A binder at this site has to cover a hydrophobic patch while satisfying the charged side chains and strand backbone around it, which are costly to pull out of water. The target is the very-short-patch-repair endonuclease of Brevundimonas, and the binder is a 79-residue helical miniprotein. Every structure here is modelled, and every effect is a computed assessment of the interface, not a measurement.

Target sequence: MSPPEARLWVRLRARRLEGCKFRRQHPCGPFILDFYCAAARLAVEVDGESHNDPDQIAHDRRRTRWLAARGIRVVRIAAVDVRDELDGVLAFIVRVVRERTANRGGAPSTPRAGSPGRSPSPSPTGR

Starting binder: MTEEEEFERGLRLMRELVRRGEPGAEPSPEERAIVVRFYIYARNPVRPEGVSPRSREIFREIRRLYRERRRLRREARRQ

Backbone model:
Amino acid sequence: MSPPEARLWVRLRARRLEGCKFRRQHPCGPFILDFYCAAARLAVEVDGESHNDPDQIAHDRRRTRWLAARGIRVVRIAAVDVRDELDGVLAFIVRVVRERTANRGGAPSTPRAGSPGRSPSPSPTGR
Amino acid sequence: MTEEEEFERGLRLMRELVRRGEPGAEPSPEERAIVVRFYIYARNPVRPEGVSPRSREIFREIRRLYRERRRLRREARRQ
Repeated sequence: MSPPEARLWVRLRARRLEGCKFRRQHPCGPFILDFYCAAARLAVEVDGESHNDPDQIAHDRRRTRWLAARGIRVVRIAAVDVRDELDGVLAFIVRVVRERTANRGGAPSTPRAGSPGRSPSPSPTGR
Repeated sequence: MTEEEEFERGLRLMRELVRRGEPGAEPSPEERAIVVRFYIYARNPVRPEGVSPRSREIFREIRRLYRERRRLRREARRQ
């Protein structure tokens, strides 16, 4: 396990991130996910620096599509950001978990975040 | 605020931070959270298959500016 992955795991393990249960090295079909939260169907993966290889880019795209078809969102975070911006990375993960669990929990949607590239709601905007 | 409006705000903040580029100037905790959030969102769009051409351009620019700002910060902190 790389040092950036280990730093992130220390903050995720044992429900330390807002009570969210993350599993490390979670098998999922033909893939192994770095960190996986089942409640949010969220995979978090720490990327190294050499992702300009076309074969790796194609593999990453296929992996993301395969997981998305099964309701699993993949978030890729650069290793340097885990090293240098760990608190911001954690805040982002919490936000994604909350968004995904709020939708499943039936939370009321006023106000709601708009979805880019889709028909925007014509509802009165309000806060 | 809509997600697209947040991305436009993030792009503006990124441009401002790169233009400032001052050594040793750390963003506030709130600015850091915004910058990291928009960069990560730009790399991980909520609907990857539905990203519009305009949004794709914005995401590319956010990623470029974020990496440039990070490089400048690292160089400023080296001794």

The binder's second helix lies across target Val89 and Phe92, the following loop meets a target strand, and the third helix faces target Asp81 and Glu85. Each mutant is built on the running best and compared with it. Residues are the binder's unless labelled as the target's.

We begin with Arg37→His, Phe38→Tyr and Ile40→Ala. Arg37 lies against the like-charged target Arg95, Phe38 has no steady partner, and Ile40 covers target Val89 and Phe92. Given these swaps, the binder is predicted to bind about the same, so they are not kept. The pose shifts, His37 and Ala40 both touch target Phe92, and Tyr39 leaves target Asp81. Reduced repulsion may offset lost packing.

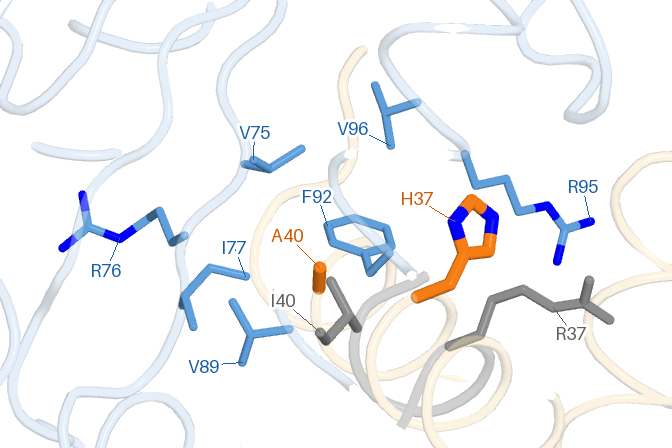
Arg37→His and Ile40→Ala near target Val89, Phe92 and Arg95, with old side chains gray, new ones orange and target residues blue. In every panel, a dashed line is a polar contact in that particular model; only those that persist from model to model count as bonds in the text.

Next come Tyr41→Phe, Arg43→Gln and Asn44→Ser. Tyr41 rests on target Phe92 and hydrogen-bonds to target Glu99, Arg43 forms a salt bridge with target Asp47, and Asn44 hydrogen-bonds to the target strand at Arg73 and Arg76. If these swaps are made, binding is expected to be poorer. The mutant cannot be placed reliably, perhaps because several polar anchors change together.

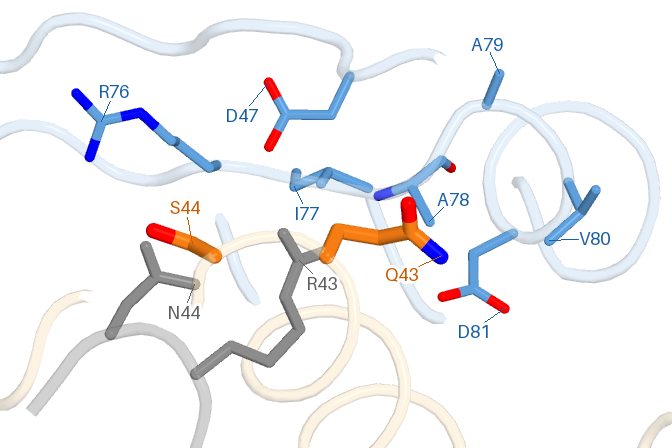
Asn44→Ser and Arg43→Gln, laid onto the earlier pose, near target Asp47 and Arg76.

Tyr41→Arg and Arg43→Val revisit those positions alongside Tyr66→Arg, whose original side chain leans on target Asp81 and hydrogen-bonds to it. This set lowers predicted affinity. No convincing complex emerges; valine cannot form a salt bridge, and arginines probably replace the rings poorly.

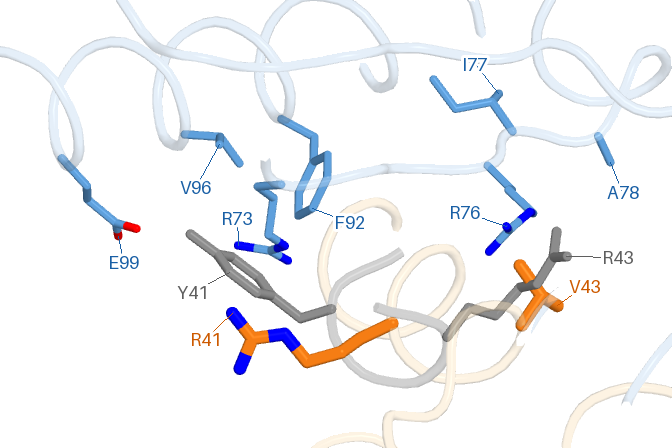
Tyr41→Arg and Arg43→Val near target Arg76, Phe92 and Glu99.

Val36→Tyr is paired with Tyr66→Arg. Val36 nestles against target Glu85, Gly88 and Val89. I read the prediction as a loss for binding. The pose is uncertain, but a glycine lets helices approach closely, and I suspect tyrosine is too bulky there.

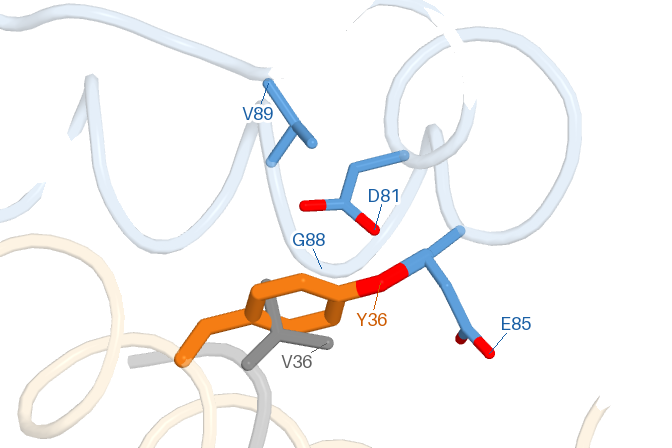
Val36→Tyr near target Glu85, Gly88 and Val89.

Val36→His and Arg43→Thr alter that same snug contact and the bridge to target Asp47. With both, the binder is predicted to bind worse. There is no dependable pose to inspect, though crowding and the missing charge are both plausible causes.

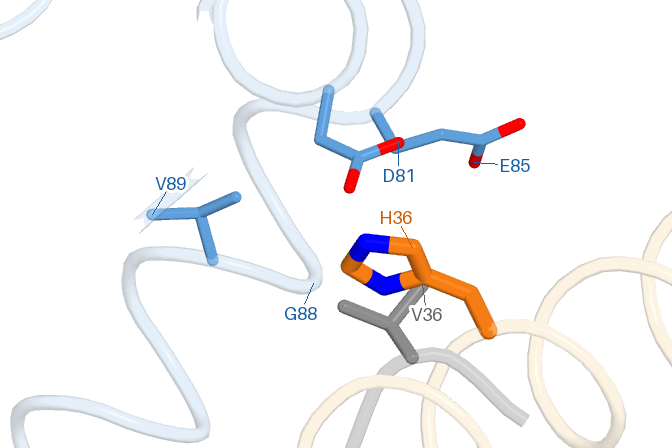
Val36→His near target Glu85, Gly88 and Val89.

Pro27→Ala, Pro45→Glu and Arg69→Tyr come next. Of the original residues, only Pro45 grazes the target, at its Arg73. If these swaps are made, binding is expected to be comparable, and the start remains the running best. Tyr69 gains a hydrogen bond to target Glu85, while Tyr39 loses target Asp81 and Asn44 loses its backbone bond to target Arg73. The changes may simply cancel.

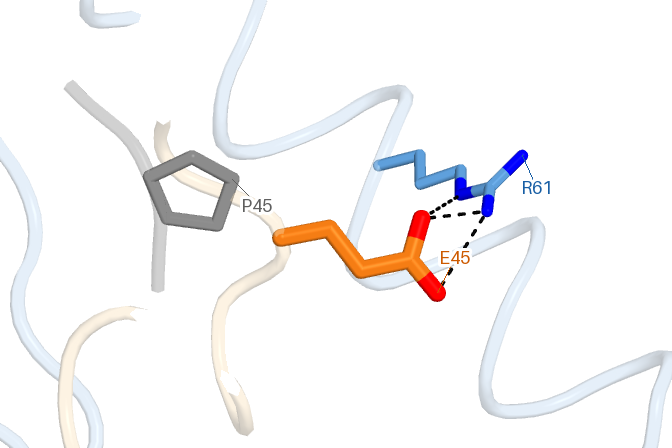
Pro45→Glu near target Arg61, with the old binder laid onto the new pose.

Tyr66→Lys and Arg70→Phe both change partners of target Asp81; Arg70 pairs with its charge and also touches target Val80. Together they lower modelled affinity. The mutant finds no clear position, possibly because lysine cannot replace the arrangement around that carboxylate.

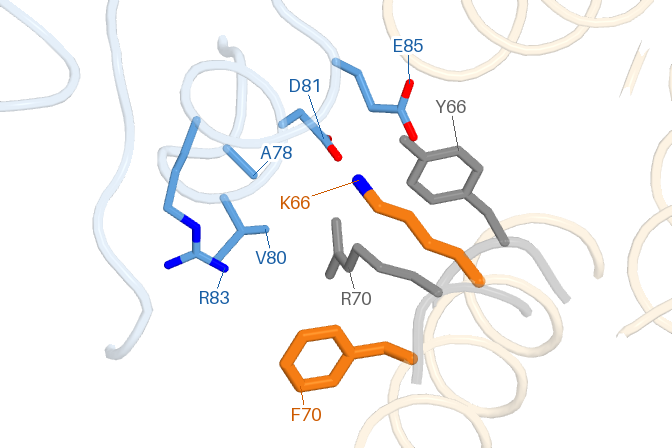
Arg70→Phe and Tyr66→Lys, laid onto the earlier pose, near target Val80 and Asp81.

Now take Glu3→Met, Tyr39→Asn and Ile40→Phe. Glu3 has no lasting contact, Tyr39 leans on target Asp81, and Ile40 sits on the hydrophobic patch. I see a predicted loss for binding. The docking is unresolved; phenylalanine may overfill the space, although the other swaps could contribute.

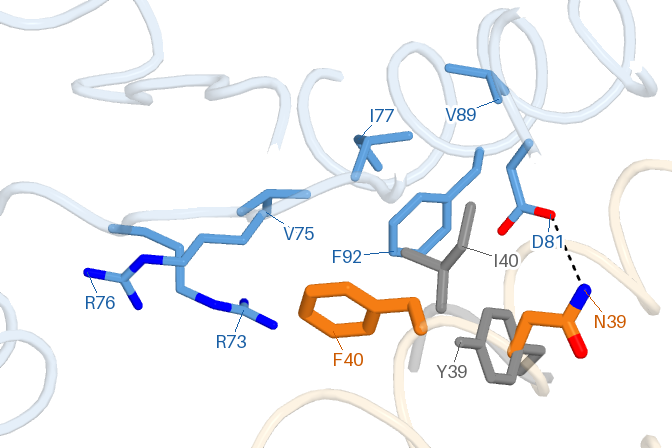
Ile40→Phe and Tyr39→Asn near target Asp81, Val89 and Phe92.

Arg32→Asn, Tyr41→Ile and Tyr66→Asn replace a salt bridge to target Glu85 and the rings against target Phe92 and Asp81. Given these, the binder is expected to bind worse. No trustworthy pose results, and the shorter side chains may not reach the old partners.

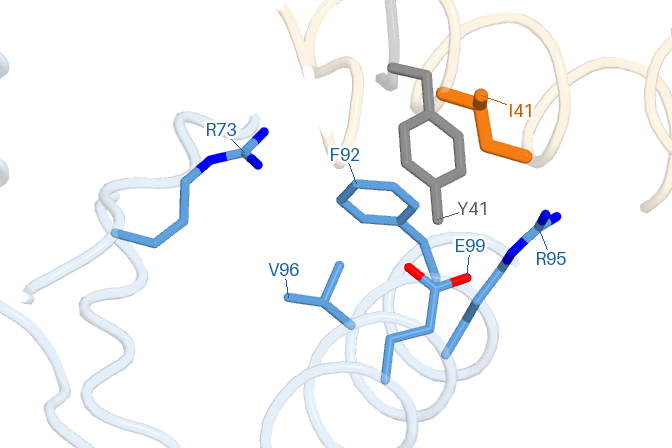
Tyr41→Ile near target Phe92 and Glu99.

Glu3→Met returns with Arg32→Gln and Arg73→Ala. Both of these binder arginines pair with target Glu85. With these swaps made, binding is predicted to be poorer. New contacts cannot be assigned, but leaving that acid without its countercharges is a reasonable explanation.

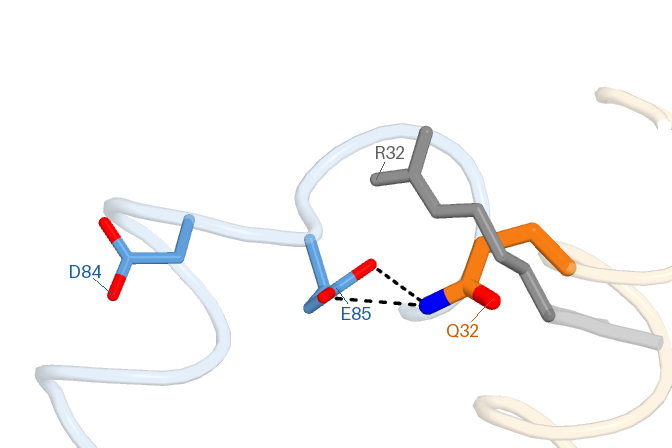
Arg32→Gln near target Asp84 and Glu85.

Glu3→Met and Gly50→Leu change residues in the first helix and a loop, neither steadily touching the target. The pair lowers predicted affinity. The pose becomes uncertain, and contacts do not explain why; the loop may need glycine's flexibility.

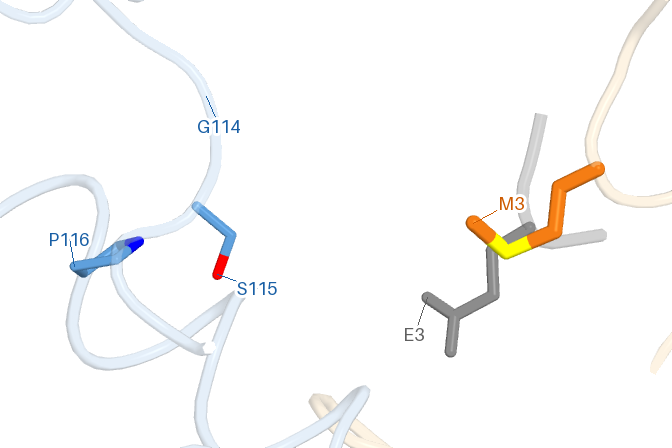
Glu3→Met near target Gly114, Ser115 and Pro116.

Next are Glu6→Leu, Val35→Thr and Glu49→Gln. Glu6 only brushes target Arg95, and the others have no regular partner. I read this as a large predicted gain for binding, and the mutant becomes the running best. Leu6 and Thr35 make no steady contact, Gln49 grazes target Arg65, and Tyr39 leaves target Asp81. That hardly explains the gain. Removing negative charge might help near an acidic surface, or the binder's own packing may improve.

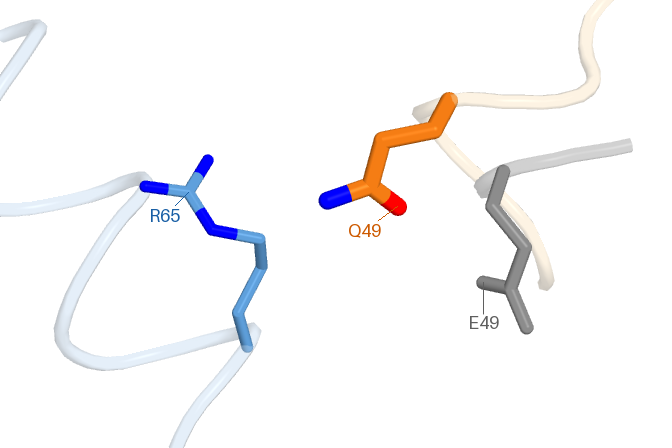
Glu49→Gln near target Arg65.

On this background come Arg43→Lys and Gln49→Arg. Arg43 now hydrogen-bonds to target His51 as well as bridging target Asp47, while Gln49 skims target Arg65. Given this pair, the binder is predicted to bind far worse. Without a reliable pose, I can only suggest that lysine lacks arginine's reach and geometry, or that Arg49 repels target Arg65.

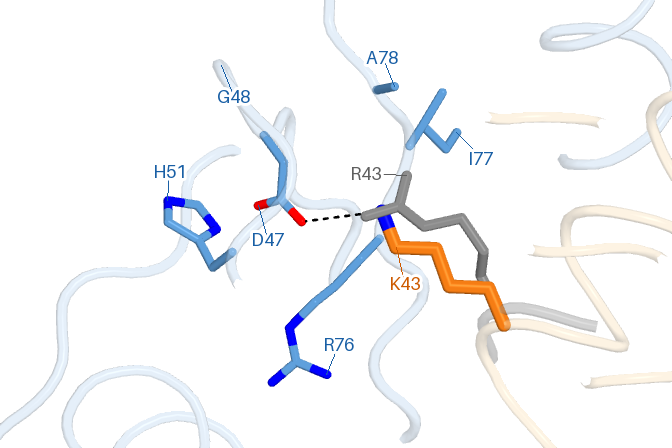
Arg43→Lys near target Asp47 and His51.

Val36→Arg, Arg43→Tyr and Asn44→Tyr change the contacts with target Gly88, target Asp47 and the target strand, respectively. If they are made, binding is expected to be much poorer. No settled complex appears, plausibly because bulky groups intrude where packing is close and hydrogen bonds are specific.

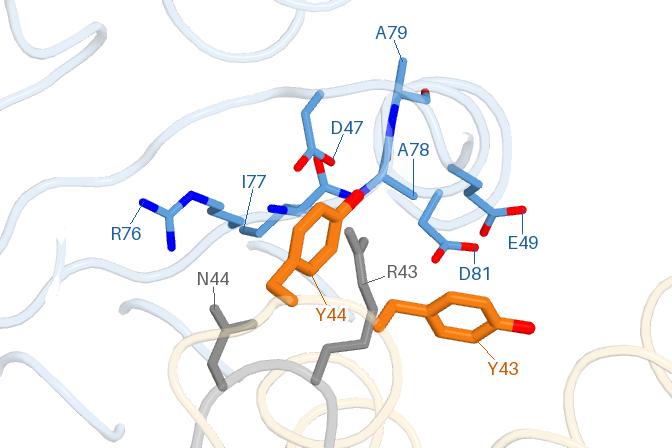
Asn44→Tyr and Arg43→Tyr, laid onto the earlier pose, near target Asp47 and Arg76.

Glu3→Asp comes with Tyr39→Gln. Glu3 still lacks a steady partner, while Tyr39 now hydrogen-bonds to target Glu49. These swaps sharply lower predicted affinity. The placement is unclear; glutamine may miss that bond or the ring's packing, though position 3 cannot be excluded.

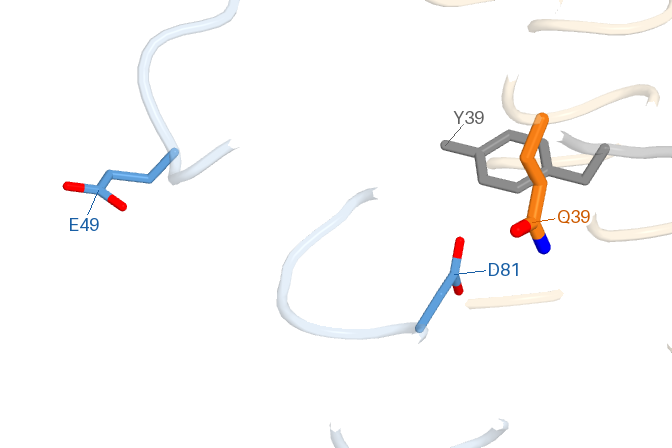
Tyr39→Gln near target Glu49 and Asp81.

Consider Ile40→Glu with Gln49→Met. Ile40 sits among target Ile77, Val89 and Phe92, and Gln49 just reaches target Arg65. To my eye, the prediction is a large loss for binding. No pose is well supported, and the cost of burying a carboxylate among hydrophobic groups is the likeliest reason.

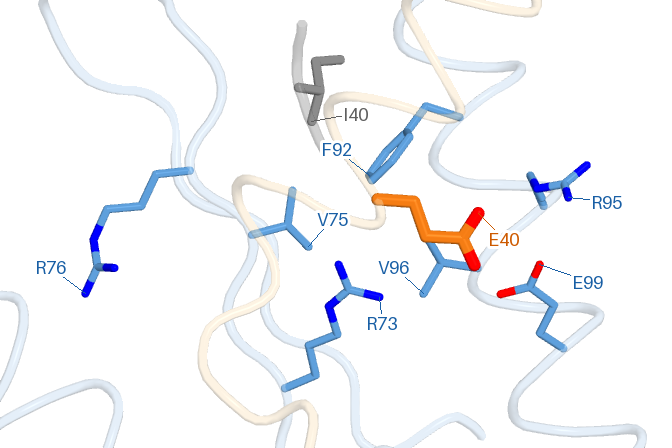
Ile40→Glu, laid onto the earlier pose, near target Val75 and Phe92.

Ile34→Ala and Arg37→Gly trim the second helix. Ile34 has no steady contact, while Arg37 rests on target Phe92 near the positive target Arg95. Given these swaps, the binder is predicted to bind better, and both are carried forward. In a shifted pose, Ala34 brushes target Gly88 and Gly37 brushes target Phe92. Target Arg95 now meets Glu31 and hydrogen-bonds to the backbone of Gly24 and Glu26, while Arg32 loses its salt bridge and Val36 leaves target Val89. Less bulk and less repulsion may both help.

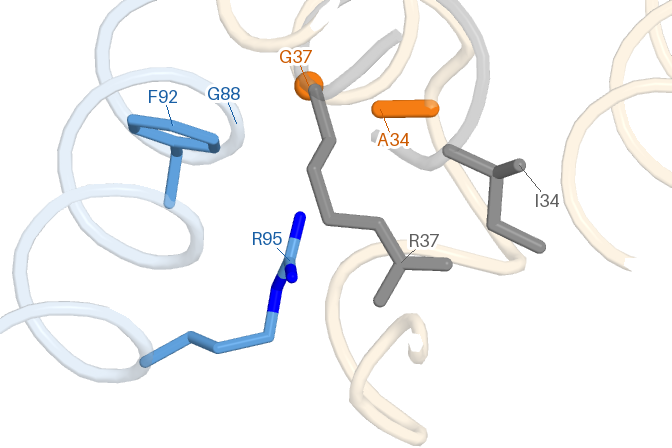
Arg37→Gly and Ile34→Ala near target Gly88, Phe92 and Arg95.

Pro23→Gln and Ala42→Val alter the first and second helices at positions without steady target contact. If they are made, binding is expected to be better, and this becomes the running best. Neither new residue engages the target, yet the pose shifts again. Arg32 regains target Glu85 and bonds to the backbone of target Asp84, Val36 returns to target Val89, and the recent contacts with target Arg95 disappear. The effect is presumably indirect, through the binder's helix shape or packing.

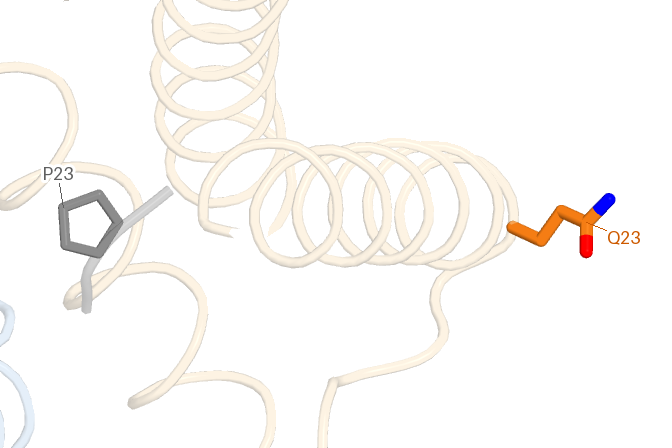
Pro23→Gln, with the old binder laid onto the new pose and no target residue close enough to draw.

Val36→His, Ile40→Asp and Arg43→Tyr replace the aliphatic contacts around target Val89 and the bridge to target Asp47. They greatly lower predicted affinity. No credible pose remains, probably reflecting some mix of crowding, buried charge and a lost ion pair.

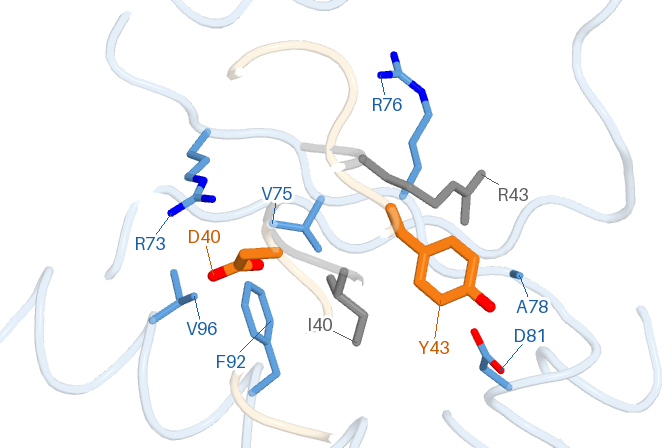
Arg43→Tyr and Ile40→Asp, laid onto the earlier pose, near target Arg76, Asp81 and Phe92.

The best design overall carries Glu6→Leu, Pro23→Gln, Ile34→Ala, Val35→Thr, Arg37→Gly, Ala42→Val and Glu49→Gln. It is predicted to bind far better than the start, with a confidently modelled interface.

Final binder: MTEEELFERGLRLMRELVRRGEQGAEPSPEERAATVGFYIYVRNPVRPQGVSPRSREIFREIRRLYRERRRLRREARRQ

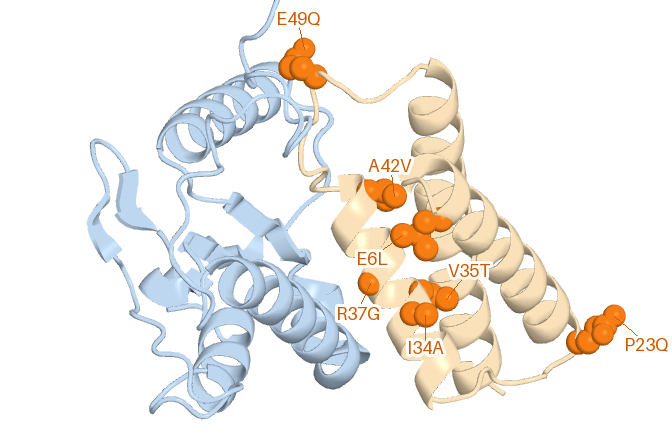
The final complex, with the target pale blue, the binder pale orange and side chains that differ from the start as orange spheres.

For this target, the predictions favor a compact aliphatic centre: Val36 against target Gly88 and Val89, and Ile40 against target Ile77, Val89 and Phe92, with the Tyr41 ring alongside. Around it they favor Asn44 hydrogen-bonding to the target strand, and partners for the acids: Arg43 for target Asp47, Arg32 for target Glu85, and Tyr66 and Arg70 for target Asp81.

Mutants with bulky residues at 36 or 40, acids at 40, or replacements for Arg43 or Tyr66 all have poorer predicted binding. The gains come outside those anchors, in mutants that remove the acids at 6 and 49, shrink 34 and 37, or alter helix positions away from the interface. Since every mutant combines swaps, none can be credited alone, but the predictions favor keeping the anchors and tuning the charge and bulk around them.